Fitting a minibinder to a MaoC-like domain

A protein surface made largely of loops poses a mixed chemical problem: exposed backbone groups need hydrogen-bond partners if they lose their water, while the rings and charges between them need neighbors of suitable shape and polarity. The target here, a MaoC-like domain-containing protein, presents such a site.

Target sequence: MTDITLANVKDFVGQSLGASDWVDVDQLRINQFAECTGDRQWIHIDIERARKESPFGGTIAHGYLSLSLVAALAMKLGLAPKDASAVINYGLDKVRFITPVKAGERVRLQLALIGIEPKENGQFLIKSKATLEIENNQSPALVAESLALIIP

Starting binder sequence: GDSDDGESSEEQEARNAAIFERLVDRILARAKKKGIKLPEDMAIQALALVFKIALGTPYRAEDLEGNIDFTYDAVMQAYKNMLAAQKNQ

The two are predicted to dock like this:
Amino acid sequence: MTDITLANVKDFVGQSLGASDWVDVDQLRINQFAECTGDRQWIHIDIERARKESPFGGTIAHGYLSLSLVAALAMKLGLAPKDASAVINYGLDKVRFITPVKAGERVRLQLALIGIEPKENGQFLIKSKATLEIENNQSPALVAESLALIIP
Amino acid sequence: GDSDDGESSEEQEARNAAIFERLVDRILARAKKKGIKLPEDMAIQALALVFKIALGTPYRAEDLEGNIDFTYDAVMQAYKNMLAAQKNQ
Repeated sequence: MTDITLANVKDFVGQSLGASDWVDVDQLRINQFAECTGDRQWIHIDIERARKESPFGGTIAHGYLSLSLVAALAMKLGLAPKDASAVINYGLDKVRFITPVKAGERVRLQLALIGIEPKENGQFLIKSKATLEIENNQSPALVAESLALIIP
Repeated sequence: GDSDDGESSEEQEARNAAIFERLVDRILARAKKKGIKLPEDMAIQALALVFKIALGTPYRAEDLEGNIDFTYDAVMQAYKNMLAAQKNQ
């Protein structure tokens, strides 16, 4: 696959960048996210209670943990032009949380470039459609439209 | 992010109630088709637990309706948990 550069990025609009490697969403990662954010709700971290009482049969990842993985996986798929000075996580147009990710499941990012929006000083936004898939599940964890600000 | 367009809490509660009722019917129909005995009152209690937990997170009732396979499995797991709790008093 040809690397994205400042010169060729417009040619990638409408194209898929493919799928990332699978990432384990294990209990350790969930606990770290809970500690980092302070969201220690029992459904995420209380393994014994979740096993007994949760309709999901165990603990689940925070929806925002799943969303937080998108930026890093997008970078691994080559979203950032190789010759850009910086890429900034500008924001999101839409996010739909569809399926909770159970502790121990694997996820991967499918990414497609859907647009480019010029900004001042030669900067521009790359708009992408992100689908975070759950291994062995036809329904994704989430779908989002993400905006990355490219600083040449 | 929140995808509603400024809807009041009363309007959202009404929509959630309508979704809840539709889901109860679909869950009972699926259980019957699979030959599983699921009392209606237990299906209602199990789905109410699923709603209580899901709506306390970023998931919406519409997402539960749109993913019937996931929602059915969650209801059946909640029902199993309820039966196990009855055995333990």

Every structure described, and every gain, loss or lack of change in binding, is a computational estimate rather than a measurement. Each mutant is made from the incumbent, the best design so far, and compared with it. All substitutions are in the binder.

Problem 1. Binder N81, in helix 4, hydrogen-bonds to the backbone of target K52 and S54 and rests against K52. True or false: N81->A is predicted to bind less tightly than the starting design.

Solution. True, so the start remains the incumbent. The mutant cannot be placed reliably on the target. Alanine has no side-chain amide, and the loss of those hydrogen bonds is the likely cost.

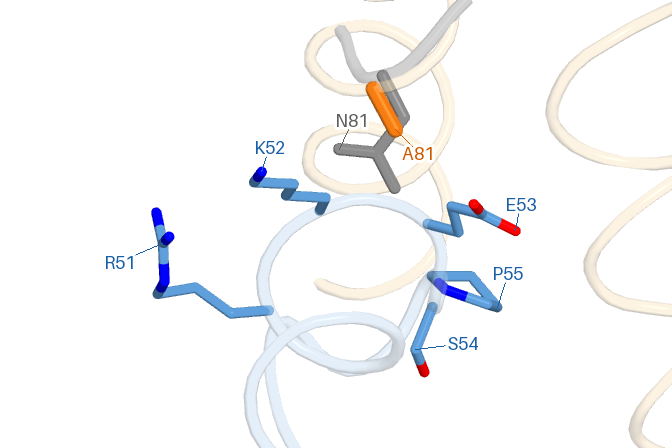
N81->A beside target R51 through P55, with the old side chain gray, the new one orange and target residues blue. Here and below, any dashes link polar atoms that lie close in one sampled model; only those that persist from model to model count as bonds in the text.

Problem 2. Binder F70, in helix 4, lies against target F56, T99 and P100. What is the expected binding outcome of F70->A?

Solution. Probably diminished binding, and F70 stays. No dependable bound structure emerges, but a methyl group is presumably too small to cover this largely nonpolar patch.

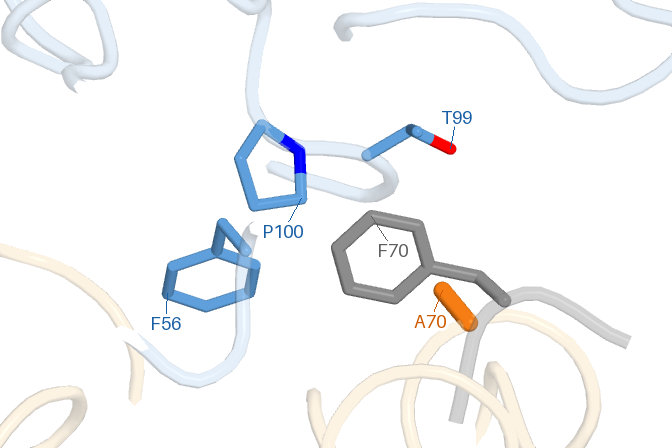
F70->A with target F56, T99 and P100.

Problem 3. In what direction, if any, would N81->Q move binding, given that the binder's asparagine bonds to the target backbone at K52 and S54?

Solution. Downward, by prediction, so N81 is kept. The mutant's contacts are uncertain. Glutamine retains the amide but carries it one carbon farther out, which suggests that reach matters here as well as chemistry.

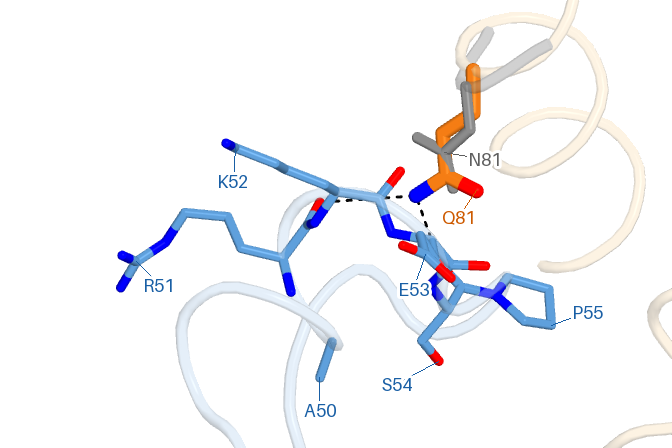
N81->Q with target A50 through P55.

Problem 4. True or false: F70->Y, which adds a hydroxyl to the ring touching target F56, T99 and P100, weakens predicted binding.

Solution. True, and the incumbent stands. The model settles on no trustworthy arrangement. The hydroxyl may crowd the patch, or shed its water without finding a partner.

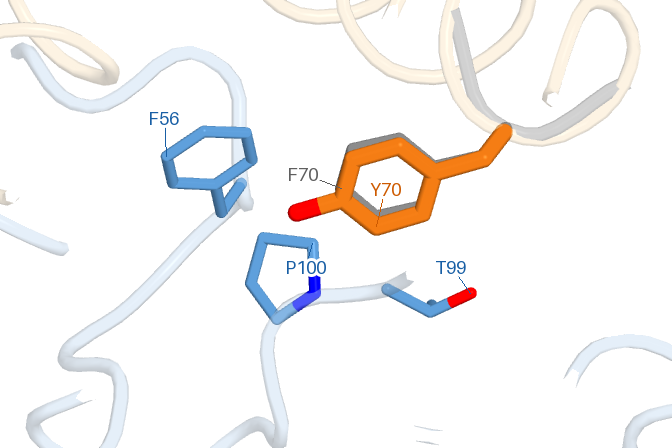
F70->Y overlaid on the earlier design's pose, with target F56, T99 and P100.

Problem 5. Binder loop residue R60 touches target R96 despite their like charges, and loop residue N67 hydrogen-bonds to target T99 and S139. What is expected of R60->K/N67->K?

Solution. Predicted binding falls, and neither substitution is kept. The complex is too uncertain to supply contacts. Lysine preserves the repulsion at position 60 and probably cannot reproduce the amide's bonds at 67, but the two effects cannot be separated.

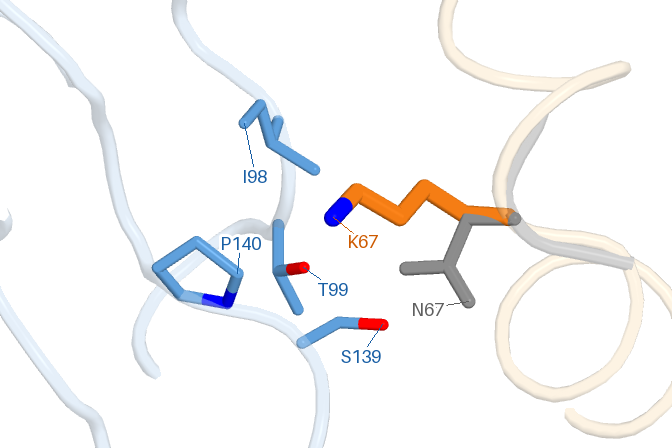
N67->K overlaid on the earlier design's pose, with target I98, T99, S139 and P140.

Problem 6. Binder P58, in the loop after helix 2, touches target F97. Which way, if at all, would P58->G move binding?

Solution. Upward in the prediction, making this mutant the incumbent. G58 has no lasting contact with the target, so contacts do not explain the gain. Perhaps glycine frees the loop to adopt a shape that proline restricts.

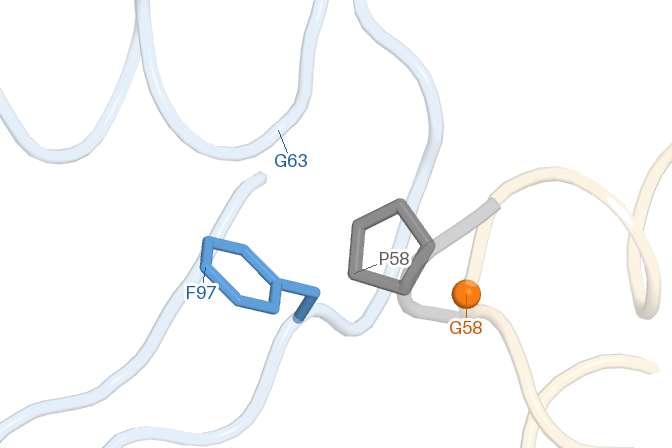
P58->G with target G63 and F97.

Problem 7. Binder A54, in helix 2, makes no consistent contact with the target. True or false: A54->L is predicted to bind less tightly than the incumbent.

Solution. False; it is predicted to bind more tightly, and L54 is carried forward. Leucine reaches target F56 and P100, probably filling nonpolar space that alanine leaves open. Elsewhere, binder L49 now meets target P55, while binder Q77 loses touch with target G57.

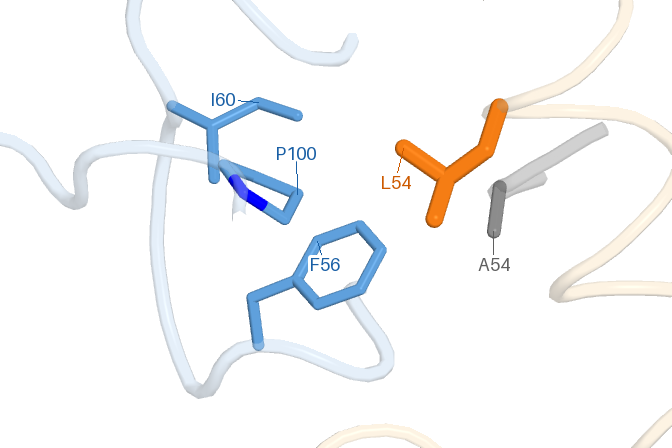
A54->L with target F56, I60 and P100.

Problem 8. Binder A74, in helix 4, sits against target F56. What is the expected binding outcome of A74->Y?

Solution. Greatly diminished binding is predicted, so A74 remains. The mutant has no well-defined placement. If the helix lies close to the target loop here, a tyrosine ring would likely force them apart.

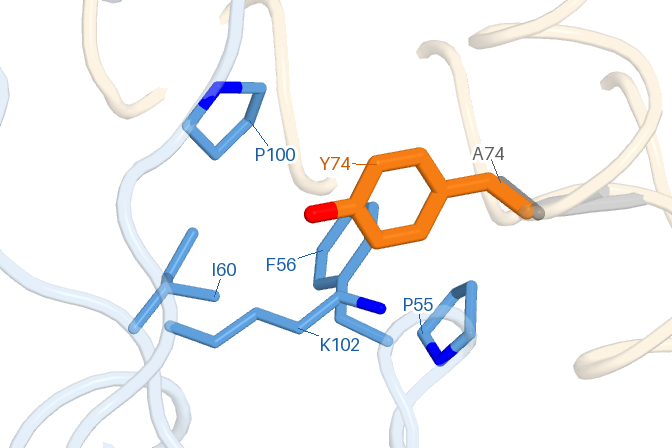
A74->Y overlaid on the earlier design's pose, with target P55, F56, I60, P100 and K102.

Problem 9. In binder helix 4, F70 contacts target F56, T99 and P100, and A78 contacts target P55. In what direction, if any, would F70->L/A78->Y move binding?

Solution. Computed binding moves upward, and both substitutions enter the incumbent. L70 keeps the same partners, whereas Y78 finds no steady one. Binder Q77 regains target G57, and binder I53 loses target W42. Leucine may supply the nonpolar bulk that alanine lacks without tyrosine's hydroxyl, but neither substitution can be credited alone.

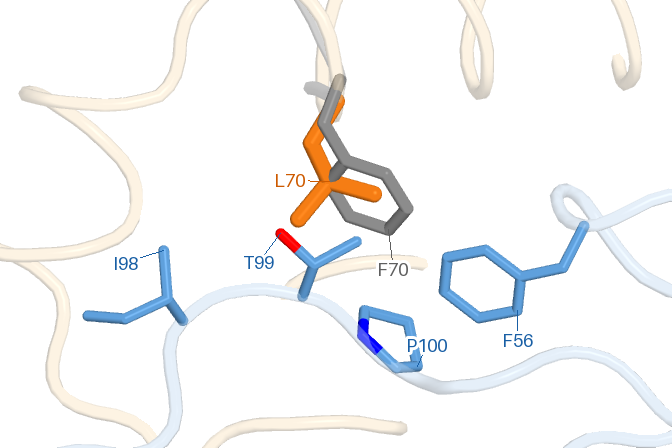
F70->L with target F56, I98, T99 and P100.

Problem 10. Binder L49, in helix 2, leans on target P55. True or false: L49->K lowers predicted affinity.

Solution. True, by a large margin, and the leucine stays. Binder K49 no longer touches target P55 and lies near target R49, another positive residue. Trading a nonpolar contact for charge repulsion probably accounts for the drop.

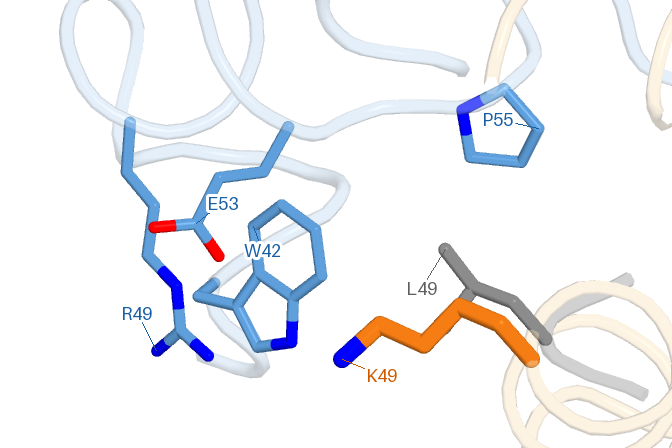
Binder L49->K with target W42, R49, E53 and P55.

Problem 11. In the present incumbent, binder A74 touches target P55. What binding outcome is expected of A74->T?

Solution. Predicted binding is much weaker, and alanine is retained. No reliable contacts can be assigned. Threonine is branched, polar and less suited to a helix; taken with the tyrosine result, this suggests room for very little beyond a methyl group.

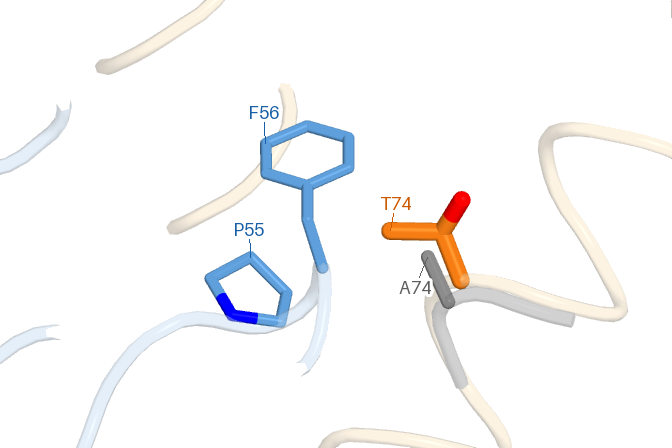
A74->T with target P55 and F56.

Problem 12. Binder V50, in helix 2, touches target P55, while binder loop residue Y59 lies along target F97, I98, T99 and P100. Which way, if at all, would V50->L/Y59->R move binding?

Solution. Sharply downward in the model, so both are discarded. L50 touches target P55 and F56. R59 contacts target F97 and hydrogen-bonds to its backbone, but leaves the rest of that stretch. Binder I53 also loses target F56, and target I98 loses its packing with binder D63 and its backbone bond to binder N67. Removing the broad tyrosine ring plausibly unsettles this region, although the larger residue at 50 may contribute.

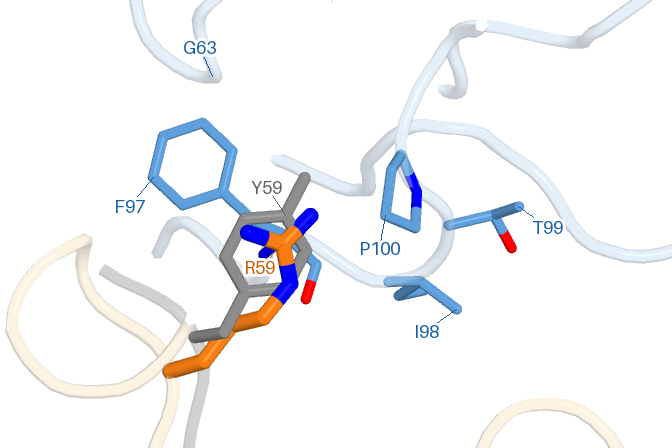
Y59->R with target G63 and F97 through P100.

Problem 13. Binder L54 meets target F56 and P100. Binder D63, in helix 3, forms a salt bridge with target R96 and touches target I98. True or false: L54->A/D63->E is predicted to bind less tightly than the incumbent.

Solution. True, far less tightly, and the incumbent is unchanged. The bound arrangement is unresolved. Alanine undoes a substitution that helps on its own, which likely explains some of the loss. The longer acid at 63 may also fit poorly, but its effect is not isolated.

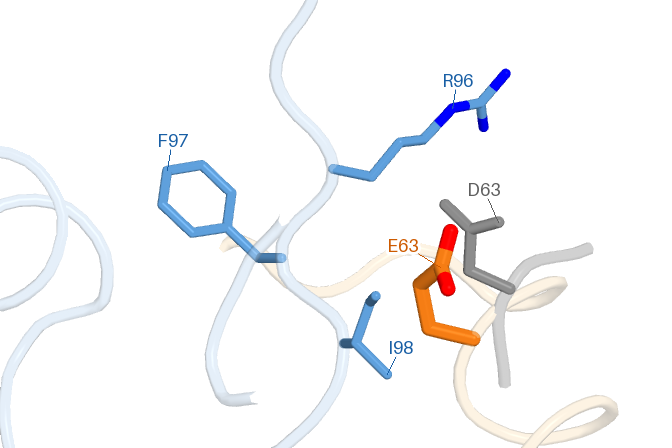
D63->E with target R96, F97 and I98.

Problem 14. Binder Q77, in helix 4, rests on target P55 and G57. What is the expected binding outcome of Q77->Y?

Solution. A large predicted loss, so Q77 stays. The mutant cannot be positioned with confidence. A rigid ring may be unable to follow the target loop as flexible glutamine does.

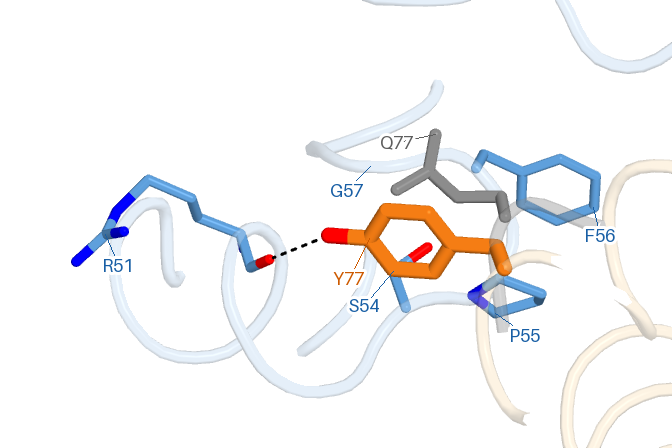
Q77->Y with target R51 and S54 through G57.

Problem 15. Binder T57, at the end of helix 2, only grazes target Q41. In what direction, if any, would T57->E move binding?

Solution. Predicted binding rises, and E57 is adopted. It lies against target H44 and hydrogen-bonds both to that residue and to the backbone of target G63. The longer side chain apparently gains enough from these bonds to offset the nearby negative charge of target D39 and a lost contact between binder L70 and target F56.

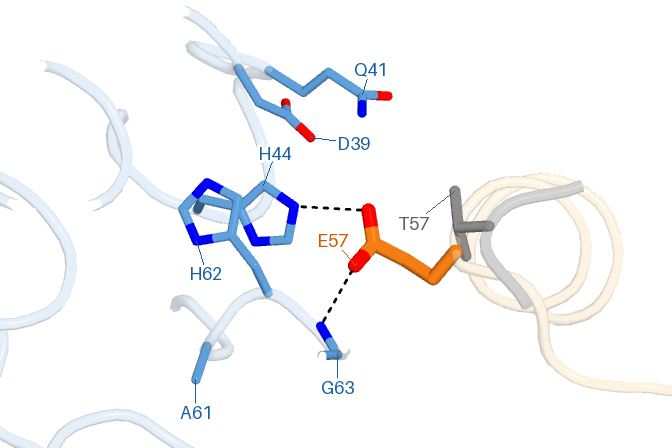
T57->E with target D39, Q41, H44, A61, H62 and G63.

The best design overall carries A54->L/T57->E/P58->G/F70->L/A78->Y. It is predicted to bind far better than the start, and its interface is modelled with confidence.

Final binder sequence: GDSDDGESSEEQEARNAAIFERLVDRILARAKKKGIKLPEDMAIQALALVFKILLGEGYRAEDLEGNIDLTYDAVMQYYKNMLAAQKNQ

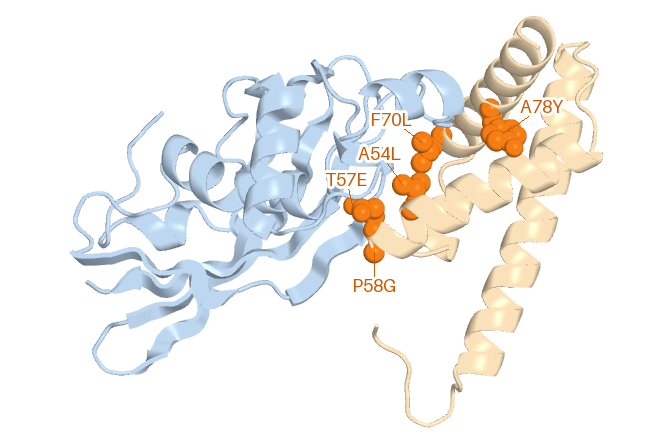
The final complex, with the target pale blue, the binder pale orange and side chains that differ from the start as orange spheres.

The predictions favor a binder that covers target P55, F56 and P100 with moderately sized nonpolar side chains, here L49, V50, I53, L54 and L70. Along the same target loop, they favor a small alanine at binder position 74, a flexible glutamine at 77, and a short asparagine amide at 81 to bond with the backbone. Glutamate suits binder position 57, where it reaches target H44 and G63, and glycine is preferred to proline at 58.

Across target R96 through P100, the favored design uses the aromatic ring of binder Y59, the salt bridge of D63 and the hydrogen bonds of N67. The evidence for these, as for V50 and L70, comes from contacts and paired substitutions, while I53 is never varied. On the binder, the predictions argue against lysine at 49, alanine or tyrosine at 70, added bulk at 74, tyrosine at 77, and removing or extending the amide at 81.